# Editing a minibinder against riboflavin kinase

An arginine flanked by two glycines marked one loop of the binding site on the target, a stramenopile riboflavin kinase. The site also took in neighbouring loops, a strand and a helix. The binder was a 66-residue protein with three helices. All structures and binding outcomes described here were computed rather than measured.

Target sequence: MSRNAGASSSSSSSSSPTPAAAIQRGLPADGPPLQRLRLSATVVKGFGRGSKLLGIPTANMDMKEVGERVVHDTTTGIYYGYAMLDGTVYPAVISVGWNPYFDNKSKTVEPHLLHEFDQDFYGEKLHVLLCGFIRKELNFNSLDELIVAIADDIKFAKEKFKDPAVIALATEDPFWTEVTER

Starting binder: MDFKEYLMILVKVMVYIFITDKTLEEIIEELKEFFKDNPDDYPDVDDEILEEIYKEVRKYYKKLKQ

The predicted pose of the binder on its target:
Amino acid sequence: MSRNAGASSSSSSSSSPTPAAAIQRGLPADGPPLQRLRLSATVVKGFGRGSKLLGIPTANMDMKEVGERVVHDTTTGIYYGYAMLDGTVYPAVISVGWNPYFDNKSKTVEPHLLHEFDQDFYGEKLHVLLCGFIRKELNFNSLDELIVAIADDIKFAKEKFKDPAVIALATEDPFWTEVTER
Amino acid sequence: MDFKEYLMILVKVMVYIFITDKTLEEIIEELKEFFKDNPDDYPDVDDEILEEIYKEVRKYYKKLKQ
Repeated sequence: MSRNAGASSSSSSSSSPTPAAAIQRGLPADGPPLQRLRLSATVVKGFGRGSKLLGIPTANMDMKEVGERVVHDTTTGIYYGYAMLDGTVYPAVISVGWNPYFDNKSKTVEPHLLHEFDQDFYGEKLHVLLCGFIRKELNFNSLDELIVAIADDIKFAKEKFKDPAVIALATEDPFWTEVTER
Repeated sequence: MDFKEYLMILVKVMVYIFITDKTLEEIIEELKEFFKDNPDDYPDVDDEILEEIYKEVRKYYKKLKQ
């Protein structure tokens, strides 16, 4: 299986594999405006046994709690943003993909918090702010090209987290106050 | 071994490389100790798969640090 991790059985409409070097990142100039989306759900275990490795846990959002607006309004792809866990906001790279077991009938949201944790946080409430788009979901020629693409997504996010407008979203977005007051 | 589980191992290592100051040698050693100490957490990871994980980590470590 040399491809498909983020692009399951019928992921994006891309019909041909894309070389990692050809990937354009960010919102295309002539594309629709990307809305800043806000998601809240309980963290559940993903597929497999996915315990914390090197302090990096799996954080899948319970899609029953994420709600209809997220399903309709979120283009599949890779995003950068923030996730609040237990009152603390962390930078994150967020994968939005099609559920592999439902043939494009539902989506999945997998935030990857860029922080080392001592404990898993299954059962905790996670609040995710999608701040910007990195790339659409793609098919790749090989596992190596998929891995390189993921590494480049993380590097792209790192550069975005240096932008003062993006930094401000970690503290100043009203979402953080709204979910804390609830 | 399930492909999604294998990919998630690599993603976790990539995030770890991204956020730490540790050297490649330190990261490889930590991976070895983790799988040695926690065989029940990833029961499908054998010596052959471990060698593949180490090869992949070496390939992209420099890219993530630069």

Each mutant was made from, and compared with, the best design up to that point, called the baseline.

1. Tyr16 to Leu, in the binder's first helix, was a predicted regression from the baseline. The tyrosine had lain against Leu54 and Ile56 in a target loop, whereas the mutant could not be placed on the target with confidence. Leucine is hydrophobic too, but it may have been too short or wrongly shaped to cover this pair. The baseline stood.

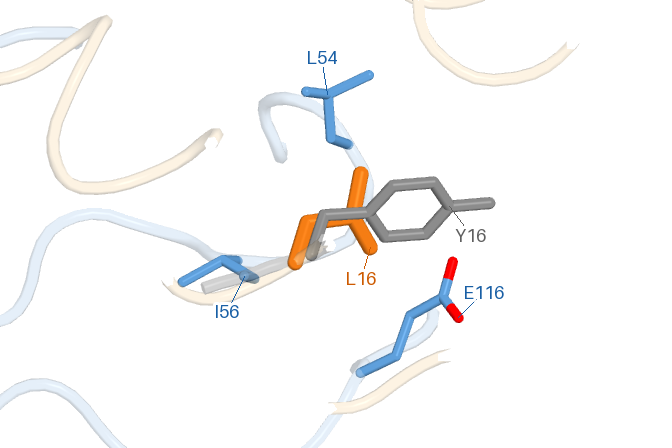
Tyr16 to Leu beside target Leu54, Ile56 and Glu116, with the old side chain gray, the new one orange and the target's residues blue. Throughout, dashed lines are the polar contacts of just the one model drawn; the discussion ignores those that don't recur across predictions.

2. Under Phe3 to Leu, predicted affinity held about steady. Near the start of the first helix, the phenylalanine had touched target Ala5 and Leu143. Leucine kept only Leu143, which binder Leu7 now also reached. A smaller hydrophobic side chain apparently sufficed here, but the edit was not adopted.

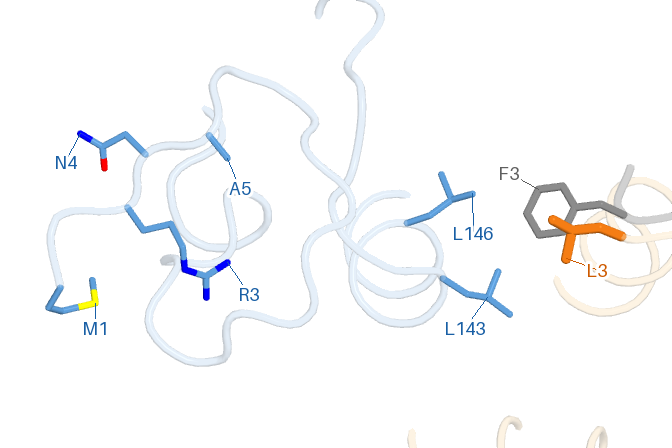
Phe3 to Leu near target Ala5, Leu143 and Leu146.

3. When introduced into the second helix, Leu31 to Lys severely impaired predicted binding. The leucine had rested on target Leu54, and with lysine no reliable binding arrangement emerged. A charged group probably suited this hydrophobic contact poorly, and it may also have disturbed the binder's own packing. Leu31 stayed.

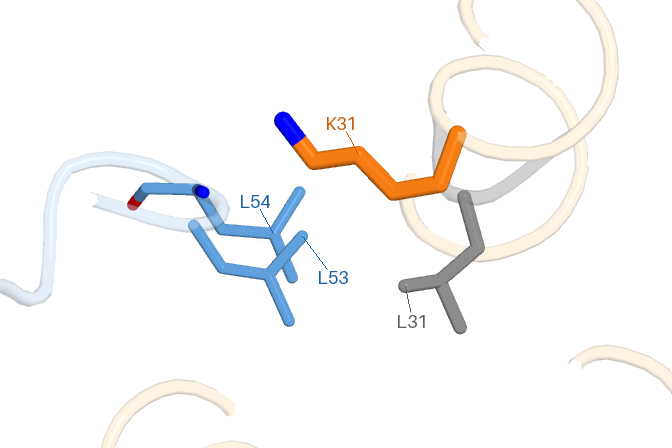
Leu31 to Lys near target Leu53 and Leu54, with the mutant laid onto the baseline's pose.

4. Modelling suggested that, upon changing Tyr16 to Met, the binder roughly retained its affinity. Methionine kept the contact with target Leu54 and exchanged Ile56 for Glu116, which also formed a salt bridge with binder Lys22. Given the earlier leucine result, the position seemed to need reach or adaptability more than an aromatic ring. The baseline kept its tyrosine.

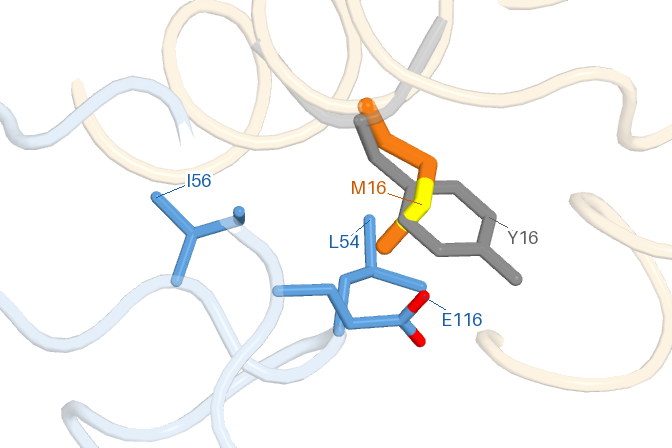
Tyr16 to Met beside target Leu54, Ile56 and Glu116.

5. The predicted outcome of Leu31 to Arg together with Tyr60 to Val was a large loss. Leu31 had contacted target Leu54, and Tyr60, in the third helix, had contacted target Ile147; the mutant's position on the target was uncertain. A positive charge at binder position 31 could again have been responsible, but the smaller side chain at 60 may have contributed. Both edits were discarded.

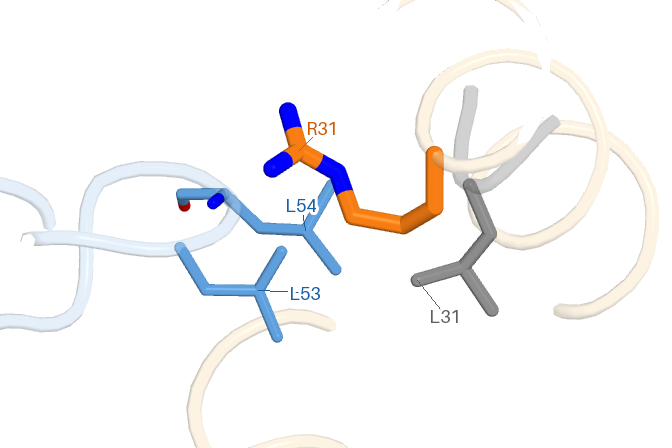
Leu31 to Arg near target Leu53 and Leu54, with the mutant laid onto the baseline's pose.

6. Glu56 to Tyr, in the third helix, was a predicted improvement on the baseline. The glutamate had sat close to target Asp144, placing two negative charges together. Tyrosine removed that pairing and lay against Leu143 and Ile147 on the target helix. Relief of repulsion and added hydrophobic burial could both have helped. This mutant became the baseline.

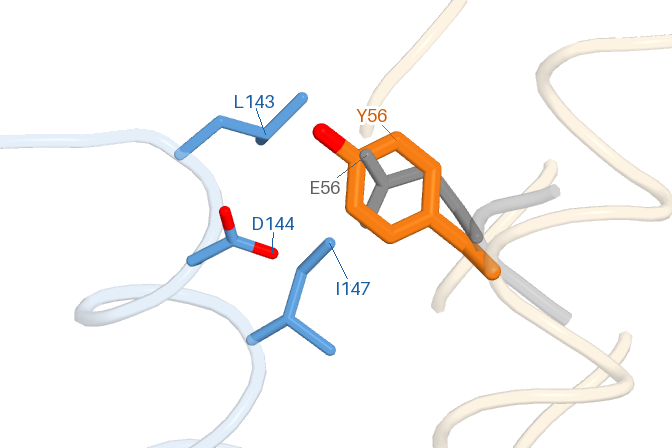
Glu56 to Tyr beside target Leu143, Asp144 and Ile147.

7. Under Asp41 to Leu, in a binder loop, computed affinity barely moved. The aspartate had hydrogen-bonded to target Ser51. Leucine leaned on that serine instead and made a backbone hydrogen bond to target Arg49, while binder Tyr42 lost contact with target Gly50. These exchanges apparently balanced, and Asp41 was retained.

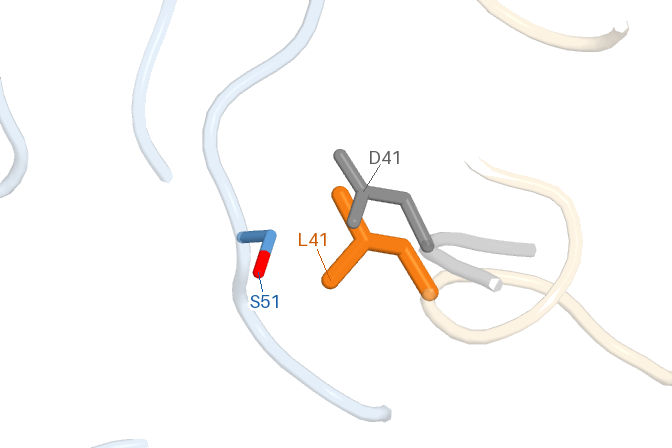
Asp41 to Leu beside target Ser51.

8. Introduced together, Val11 to Met and Lys59 to His impaired predicted binding. In the first helix, valine had touched target Ile150; methionine reached further, adding Ile78, Val93 and His112. However, the binder shifted, and its Leu7 and Ile9 lost their contacts with target Leu146 and Leu53, respectively. In the third helix, histidine gave up the lysine's salt bridge to target Asp144 and found no steady partner. Either the added bulk or the lost charge pair could have been costly, and neither edit was kept.

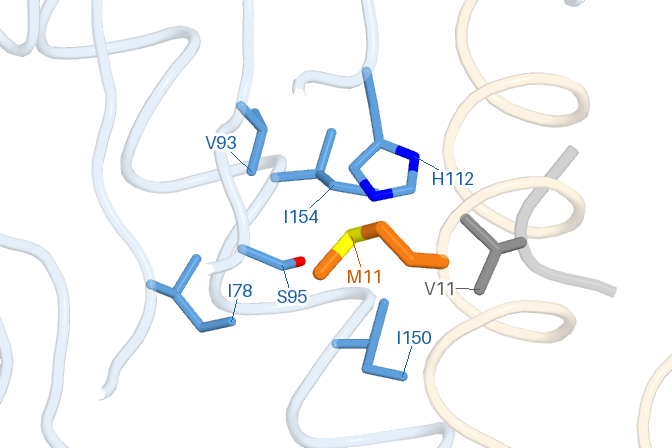
Val11 to Met among target Ile78, Val93, His112 and Ile150.

9. Modelling suggested that, upon changing Tyr56 to Gln, the binder lost affinity. Where tyrosine had covered target Leu143 and Ile147, glutamine only grazed Asp144 and Ile147. Because glutamine is also neutral, the tyrosine's advantage probably came from packing and not merely from removing a negative charge. Tyr56 remained.

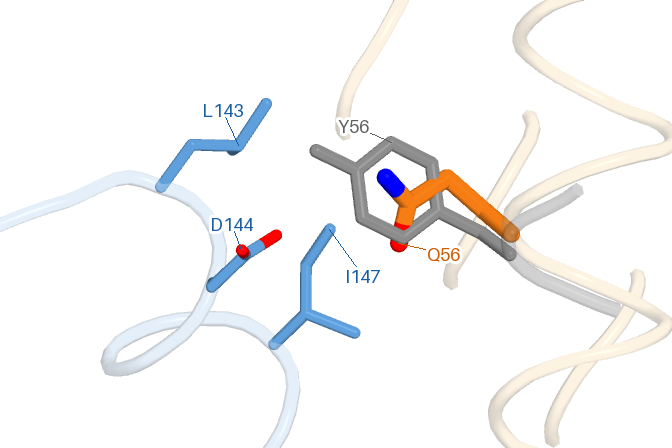
Tyr56 to Gln beside target Leu143, Asp144 and Ile147.

10. The predicted outcome of Val11 to Ala with Tyr56 to Lys was a loss. Alanine no longer reached target Ile150. Lysine preserved the contacts with target Leu143 and Ile147 and added a salt bridge to Asp144, so a gap left at binder position 11 was a plausible cause. A flexible lysine might also have packed less well than a ring, and the pair could not be separated. The baseline was unchanged.

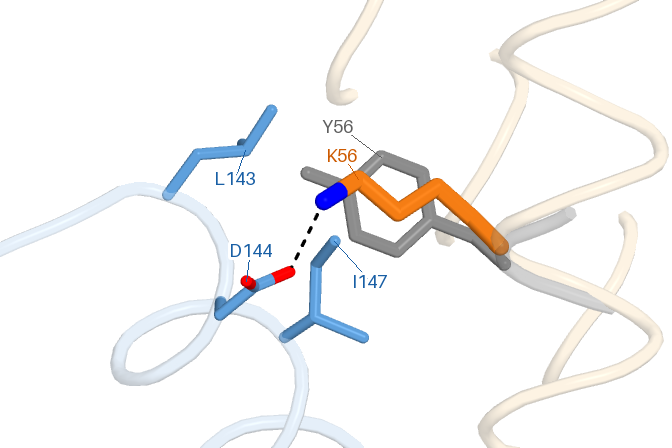
Tyr56 to Lys beside target Leu143, Asp144 and Ile147.

11. Tyr42 to Asp, in the binder loop, fell behind the baseline in predicted binding. The tyrosine had rested on target Gly50 and hydrogen-bonded to the backbone of Ser51. Aspartate only brushed target Arg49, despite their opposite charges, and was probably too short to replace those interactions. The edit was dropped.

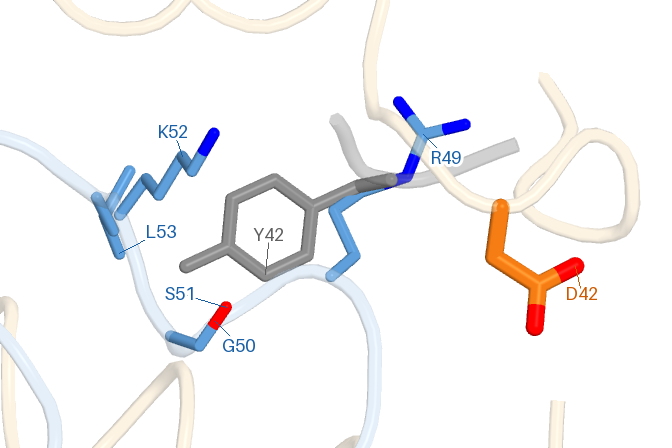
Tyr42 to Asp beside the target loop from Arg49 to Leu53.

12. Under Leu64 to Ile, near the end of the third helix, predicted affinity went up. Leucine had packed against target Ala151, which isoleucine scarcely reached, so the local contact did not explain the gain. Elsewhere, binder Leu10 met target Leu143 and binder Tyr60 met target Asp144, hinting at a small change in seating. Ile64 was carried into the new baseline.

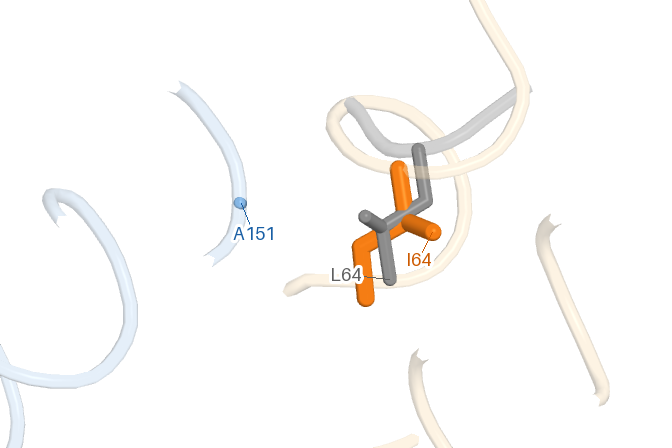
Leu64 to Ile near target Ala151.

13. When introduced next, Ile64 to Arg had little effect on predicted binding. The faint contact with target Ala151 disappeared, and arginine found no lasting replacement. Binder Phe18 gained contacts along the target helix while binder Phe3, Met14 and Tyr56 lost some. Position 64 therefore seemed to contribute little directly. The isoleucine was kept.

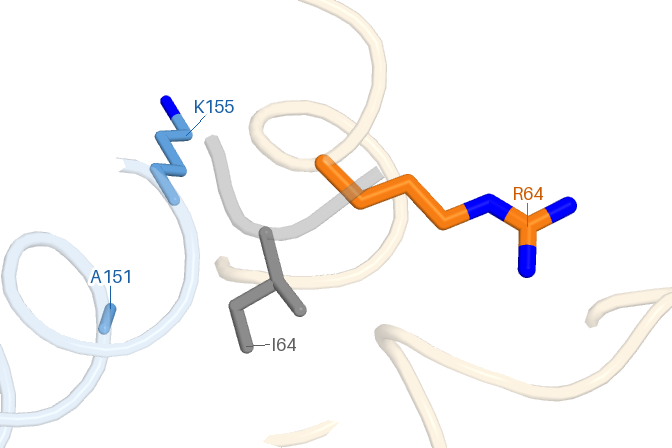
Ile64 to Arg near target Ala151 and Lys155.

14. Modelling suggested that, upon changing Leu7 to Ile and Lys12 to Gln in the first helix, the binder gained affinity. Isoleucine preserved the contact with target Leu146. Glutamine, like lysine, lay against target Leu53, Ile56 and Thr58, but its hydrogen bonds went to the backbone of Gly50 and Ile56 instead of to Thr58 and the Ser51 backbone. A neutral amide, able both to donate and to accept hydrogen bonds, may have suited this partly hydrophobic loop. Neither edit was tested alone, so the credit could not be divided; both entered the baseline.

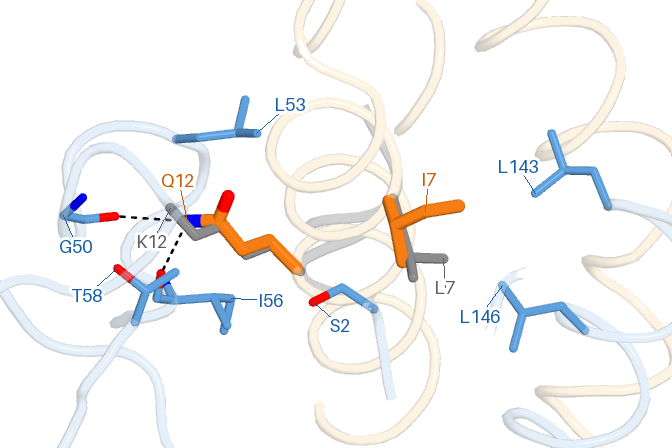
Lys12 to Gln and Leu7 to Ile, with target Gly50, Leu53, Ile56, Thr58, Leu143 and Leu146.

15. The predicted outcome of Tyr42 to Phe was a loss. In this baseline the tyrosine lay against target Arg49, whereas phenylalanine only skimmed Ser51 and Leu53. Binder Lys4 and Phe34 also lost contact with target Phe47 and Lys52, respectively. With the aspartate result, this suggested that both ring and hydroxyl helped to seat the binder loop, although the hydroxyl had no evident hydrogen bond to the target at this stage. Tyr42 stayed.

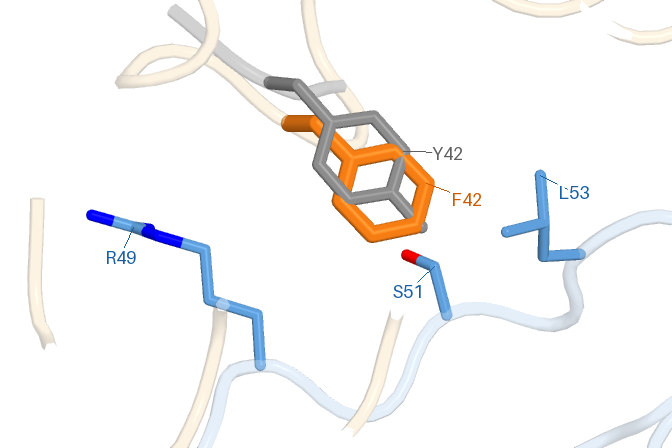
Tyr42 to Phe beside target Arg49, Ser51 and Leu53.

The best design overall was mutant 14, which carried Leu7 to Ile, Lys12 to Gln, Glu56 to Tyr and Leu64 to Ile. Its predicted binding was far better than that of the starting binder, and its interface was modelled with confidence.

Final binder: MDFKEYIMILVQVMVYIFITDKTLEEIIEELKEFFKDNPDDYPDVDDEILEEIYKYVRKYYKKIKQ

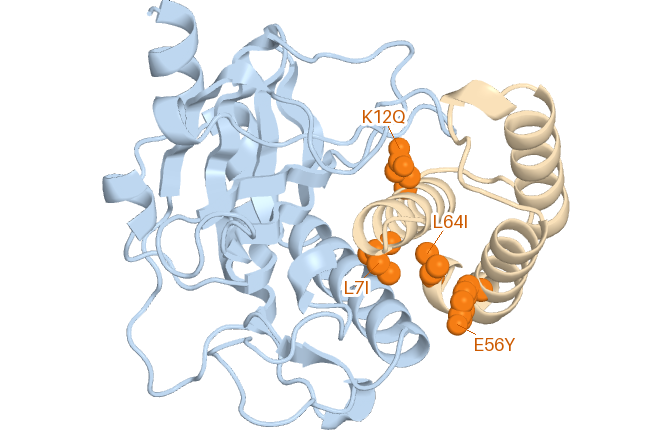
The final complex, with the target pale blue, the binder pale orange and the side chains that differ from the start as orange spheres.

The predictions favored hydrophobic coverage of two target surfaces. At loop residues Leu53 and Leu54, they favored leucine at binder position 31 and a long side chain, tyrosine or methionine, at 16. On the target helix, they favored tyrosine at binder position 56, over Leu143 and Ile147. Binder Leu10, Met14, Val15, Phe18 and Ile19, never edited, extended the packing along that helix and toward target Leu114.

Polar contacts bordered this core, with binder Tyr42 preferred beside target Arg49. Binder Gln12 bonding to the loop backbone, Lys59 pairing with target Asp144 and Val11 were also features of the best design, although their positions were edited only in pairs. Binder positions 3, 41 and 64 tolerated substitution. The predictions argued against a positive charge at binder position 31, leucine at 16, glutamate or glutamine at 56, and aspartate or phenylalanine at 42.